# Design review: an antibody Fv against an Acinetobacter CopG domain protein

The target was the ribbon-helix-helix protein CopG domain-containing protein from Acinetobacter.

Target sequence: MLRLPVDSEKQLDQLAEKSQRTKSFLAREAISMSIESLAKKYIHENKGLSDMNINPYETLVKFFSTPVNLETESRKSKFIMFSEDGKLFVHNNKDNIRPLSTDEVDNFYKIFKETGSRSPSTYTDVTFNSSYILAAVSHLKEQAII

Starting heavy (HC) and light (LC) variable domains, each numbered sequentially: VH: QVQLQESGPGLVKPSETLSLTCTVSGFSDDDYDDHWVRQAPGKGLEWLGVIEYDGDTNYNTPFTSRLTISVDTSKNQFSLKLSSVTAADTAVYYCARQSFKSFGHWGQGTLVTVSS VL: EIVLTQSPDFQSVTPKEKVTITCRASQSVRFLLHWYQQKPDQSPKLLIKHARLLESGIPSRFSGSGSGTDFTLTINSLEAEDAATYYCQQTNSWPPTFGQGTKLEIK

All structures were predicted, and every binding outcome was computed from them rather than measured.

## HC CDR3 and LC CDR1

Round 1 made HC Phe100Gln. Versus the starting design, it was predicted to bind far worse. The phenylalanine had packed against target Lys78, Phe79, Ile80, His91, Asn92 and Asn93, with a backbone hydrogen bond to Asp95. With glutamine, the binder could not be placed reliably. A flexible, polar amide probably covered this broad patch less well than a flat ring.

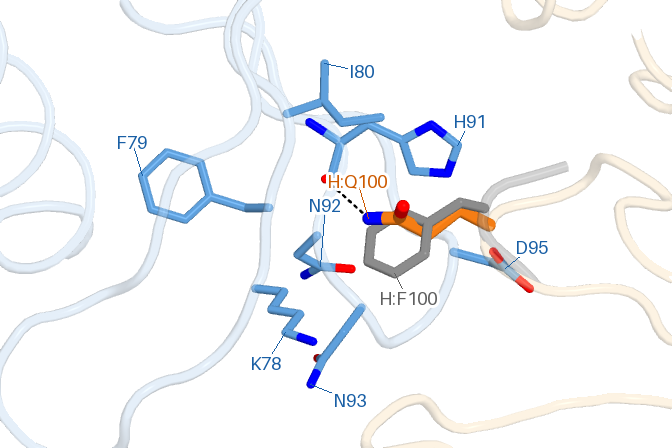
HC Phe100Gln near target Lys78 to Ile80 and His91 to Asn93, with the old side chain gray, the new one orange and target residues blue. The close-ups each come from a single predicted structure, whose polar contacts are dashed; the text follows the consensus of the predictions, so the two can differ.

Round 2 tried LC Phe31His. Carrying it, the Fv was expected to be a much weaker binder than the current lead. The phenylalanine had rested against target Pro67 and Phe82, both favorable partners for a nonpolar ring. Histidine, though aromatic, is smaller and more polar, which may explain why no dependable pose emerged.

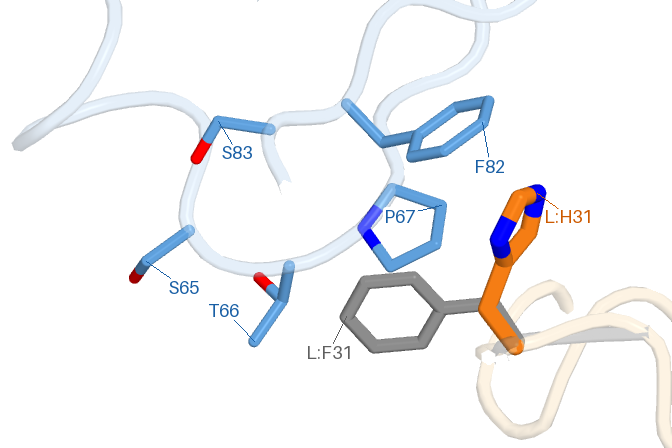
LC Phe31His overlaid on the earlier pose, beside target Pro67 and Phe82.

In round 3, the model said LC Phe31Trp greatly weakened the interface. The variant's placement was uncertain, so its contacts could not be read. The larger indole may not have fitted where phenylalanine met target Pro67 and Phe82.

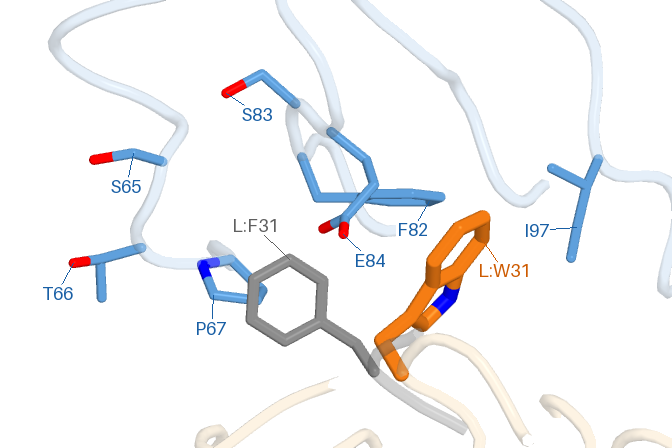
LC Phe31Trp with target Pro67, Phe82, Glu84 and Ile97.

In round 4, the LC Phe31Val variant's predicted grip was looser than before, though the loss was smaller than with histidine or tryptophan. Its pose was also unresolved. Valine kept the position nonpolar but probably lacked the reach to span target Pro67 and Phe82.

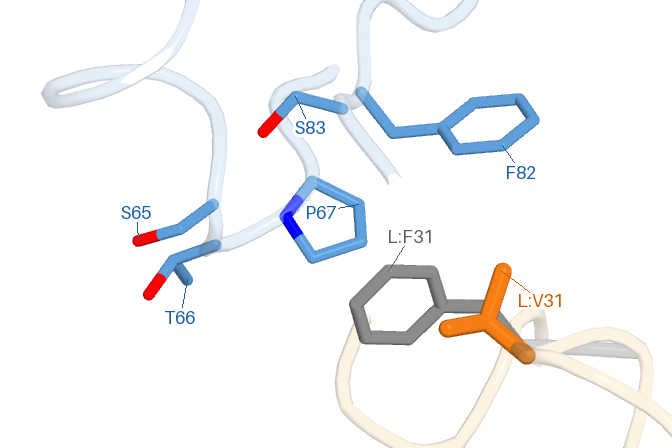
LC Phe31Val beside target Pro67 and Phe82.

Edited by HC Phe100Leu in round 5, the binder was expected to bind far less strongly. No trustworthy pose replaced the ring's packing around target Ile80 and His91. Since leucine is also hydrophobic, the ring's size and shape appeared to matter.

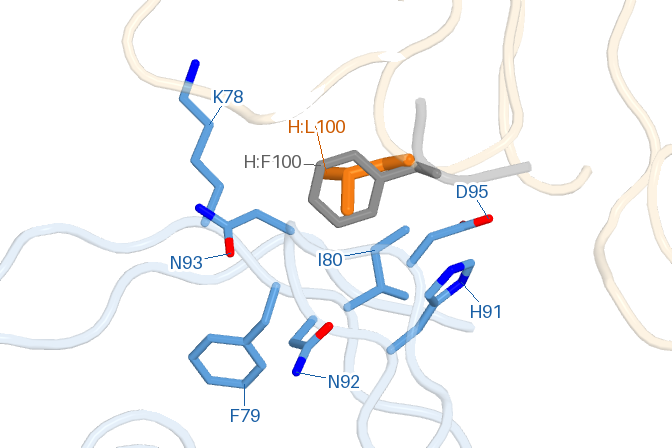
HC Phe100Leu among target Lys78, Phe79, Ile80 and His91.

## HC CDR1 and LC CDR2

Following HC Asp30Gln in round 6, the modelled complex was about equally stable, and the edit was not kept. Aspartate had only grazed target Asn93, and glutamine only grazed Lys78 and Asn93. Charge at this peripheral position seemed to matter little.

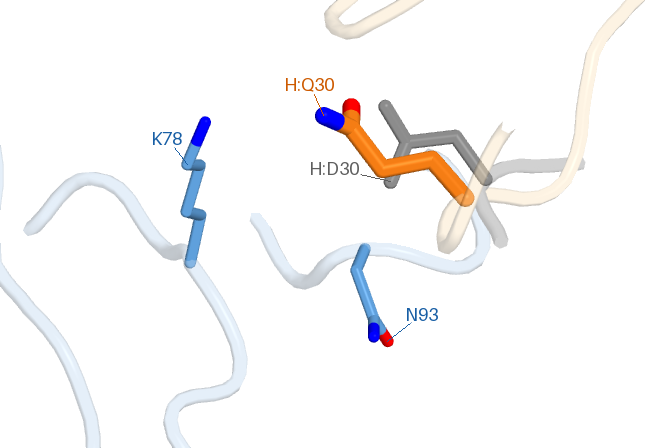
HC Asp30Gln near target Lys78 and Asn93.

Versus the current lead, round 7's LC Leu53Glu was predicted to bind far worse. Leucine had lain against target Pro67, Val68, Asn69 and Ile80, whereas the variant had no reliable placement. Burying a carboxylate on this mostly nonpolar patch would probably cost hydration with little in return.

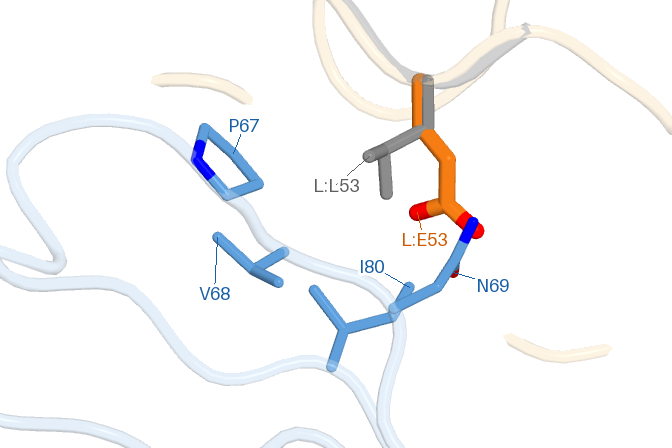
LC Leu53Glu overlaid on the earlier pose, with target Pro67, Val68, Asn69 and Ile80.

Carrying HC Asp33Tyr in round 8, the Fv was predicted to be a much stronger binder, and it became the current lead. The aspartate had sat close to target Asp95, bringing like charges together. Tyrosine merely brushed target Lys94 and Asp95, so relief of repulsion was a likelier cause than packing by the new ring. Elsewhere, framework residue LC Lys49 gained contact with target Ile80.

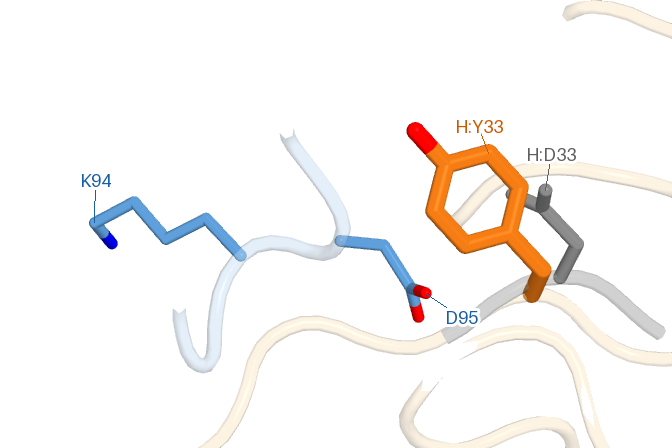
HC Asp33Tyr beside target Lys94 and Asp95.

## LC CDR1 and the target strand around Phe82

In round 9, the model said LC Phe31Arg sharply weakened the interface. In the current lead, the ring had contacted target Thr66 as well as Pro67 and Phe82. Arginine left the pose undetermined, its charged, flexible side chain presumably being a poor substitute for a compact nonpolar ring.

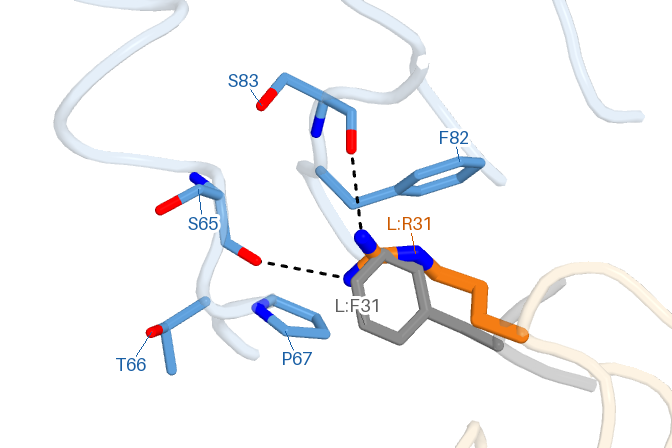
LC Phe31Arg with target Thr66, Pro67 and Phe82.

In round 10, the LC Arg30Glu variant's computed grip was far looser than before. Arginine had packed against target Glu84 and formed a salt bridge with it. The variant gave no credible pose, but reversing the charge likely turned that attraction into repulsion.

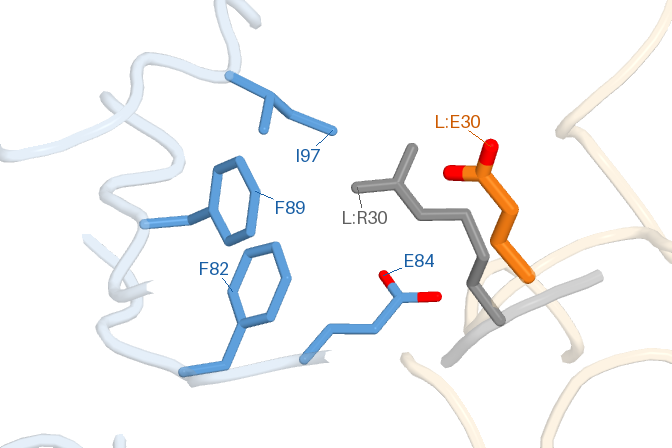
LC Arg30Glu with target Phe82, Glu84, Phe89 and Ile97.

## HC CDR3 and the CDR2 loops

Edited by HC Ser99Glu in round 11, the binder was expected to bind less strongly. Both residues made only marginal contact with target Asp95. However, HC Phe100 lost its backbone hydrogen bond to that aspartate, and LC Lys49 came away from target Ile80. Adding an acid near target Asp95 may have shifted the loop, consistent with round 8.

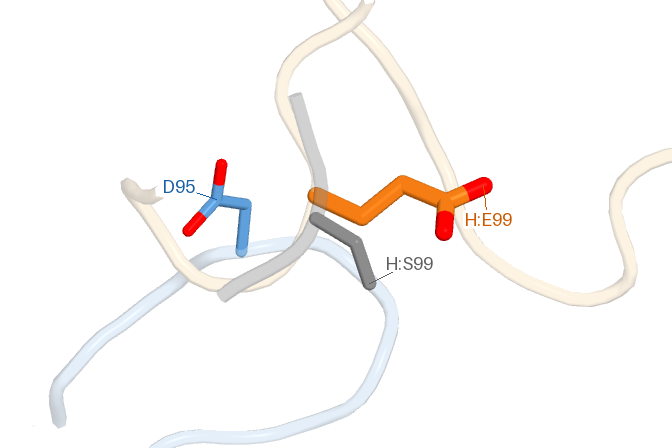
HC Ser99Glu beside target Asp95.

Following LC Leu54Tyr in round 12, the modelled complex was far less stable. Either residue only skimmed target Asn69, so direct contacts did not explain the result. LC Phe31 lost its packing with target Phe82, as did LC Lys49 with target Ile80, suggesting that the bulkier residue altered how the LC sat.

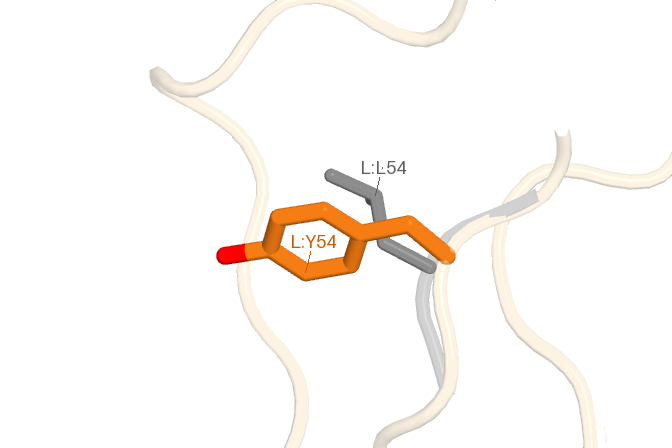
LC Leu54Tyr, with no target residue close enough to be drawn.

Versus the current lead, round 13's HC Phe100Lys was predicted to bind far worse. The ring's extensive packing gave way to an uncertain pose. Lysine offered no flat face and would have brought positive charge near target Lys78, although the shortcoming it shared with glutamine and leucine was probably the missing ring.

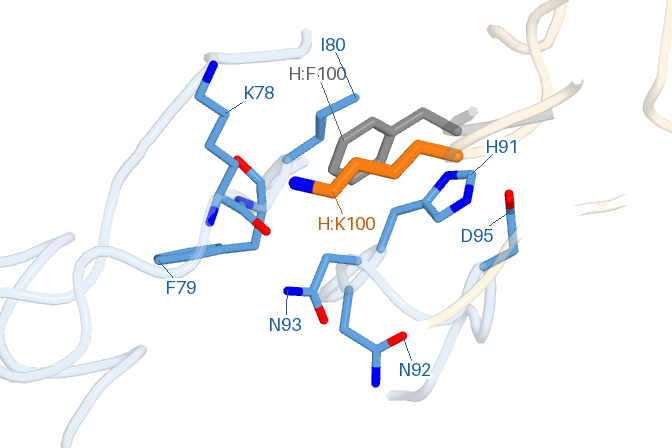
HC Phe100Lys overlaid on the earlier pose, near target Lys78, Ile80, His91 and Asp95.

Carrying LC Leu53Phe in round 14, the Fv was expected to be a much weaker binder than the current lead. It could not be positioned with confidence. Together with round 7, this suggested that the patch formed by target Pro67, Val68, Asn69 and Ile80 suited leucine's size and branching as well as its hydrophobicity.

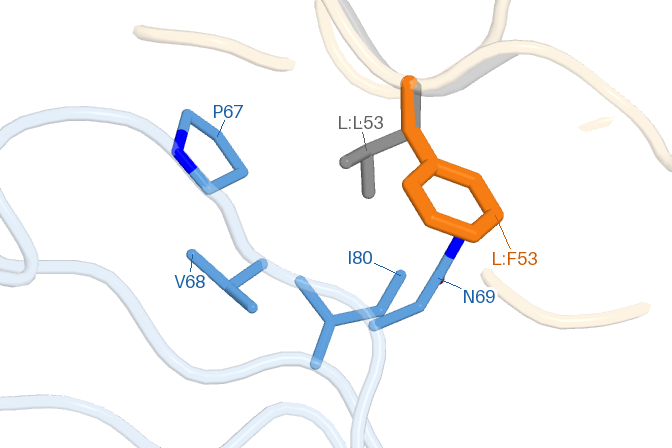
LC Leu53Phe overlaid on the earlier pose, with target Pro67, Val68, Asn69 and Ile80.

In round 15, the model said HC Asp56Ser left the interface about as strong as before, and the edit was not kept. Neither residue contacted the target consistently. Removing an acid therefore seemed to help only where it faced a like charge.

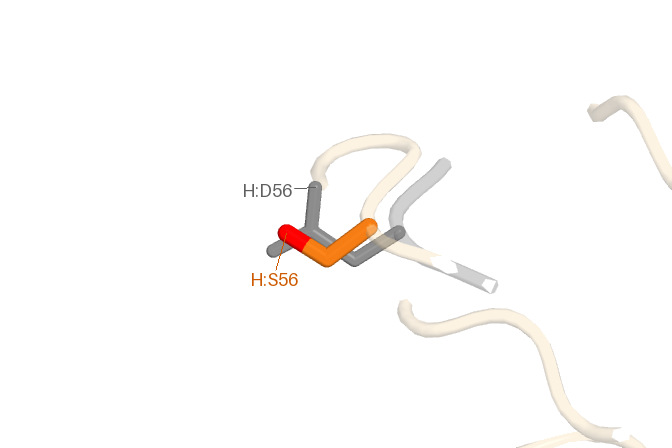
HC Asp56Ser, with no target residue near enough to show.

In round 16, the LC Arg52Thr variant's predicted grip was tighter than before, making it the current lead. Arginine had packed against target Thr66 and Pro67, which threonine scarcely reached, so contacts alone did not explain the gain. One possibility was that confining a long, charged side chain against uncharged residues had cost more than it returned.

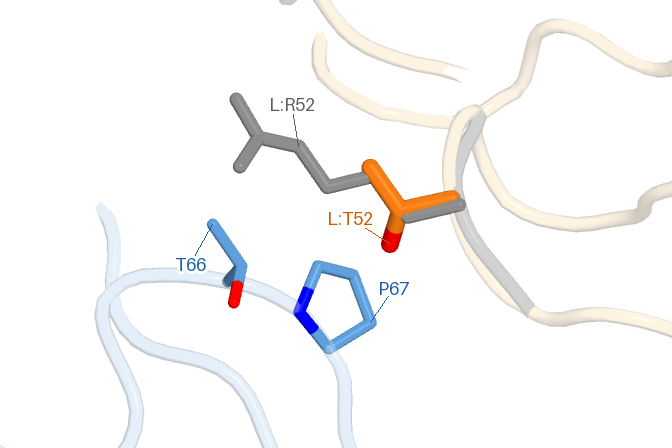
LC Arg52Thr beside target Thr66 and Pro67.

Edited by LC Thr52Tyr in round 17, the binder was expected to bind more strongly, and it became the current lead. Tyrosine turned threonine's glancing contact with target Thr66 and Pro67 into packing, without restoring arginine's charge. Aromatic rings often stack well on proline, which plausibly contributed.

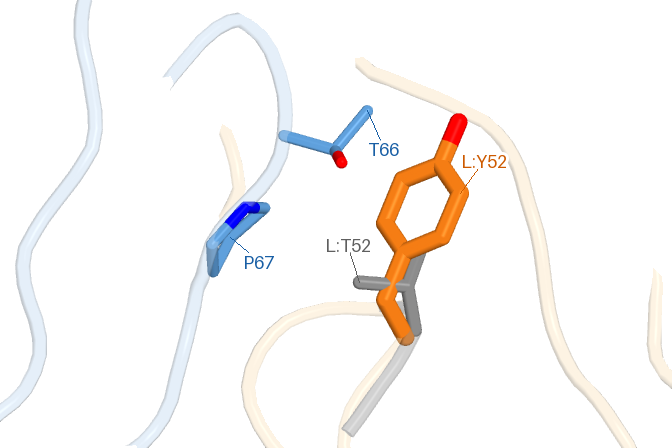
LC Thr52Tyr beside target Thr66 and Pro67.

## The whole interface

The best design carried HC Asp33Tyr and LC Arg52Tyr, the latter reached through threonine. It had a confidently modelled interface and was predicted to bind far better than the start.

Its sequences: VH: QVQLQESGPGLVKPSETLSLTCTVSGFSDDDYYDHWVRQAPGKGLEWLGVIEYDGDTNYNTPFTSRLTISVDTSKNQFSLKLSSVTAADTAVYYCARQSFKSFGHWGQGTLVTVSS VL: EIVLTQSPDFQSVTPKEKVTITCRASQSVRFLLHWYQQKPDQSPKLLIKHAYLLESGIPSRFSGSGSGTDFTLTINSLEAEDAATYYCQQTNSWPPTFGQGTKLEIK

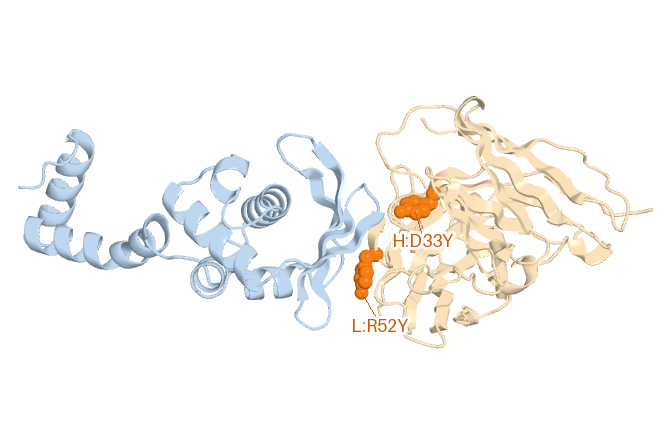
The final complex, with the target pale blue, the binder pale orange and side chains that differ from the start as orange spheres.

The predictions favored three nonpolar anchors: phenylalanine at HC 100 against the target surface around Ile80 and His91, phenylalanine at LC 31 against target Pro67 and Phe82, and leucine at LC 53 against target Pro67 to Asn69 and Ile80. They also favored arginine at LC 30 opposite target Glu84, a neutral residue such as tyrosine at HC 33, and an uncharged residue at LC 52, where tyrosine did best of those tried.

Other modelled contacts were never tested by an edit. HC Asp31 formed a salt bridge with target Lys94, HC Gln98 and Lys101 made hydrogen bonds to target Asp95, LC His50 made one to target His91, and LC Leu32 rested on target Ile97.

The predictions argued against acids near target Asp95 or Glu84, against tyrosine at LC 54 despite that position's slight contact, and against every replacement tried at the three anchors, even those that stayed aromatic or hydrophobic.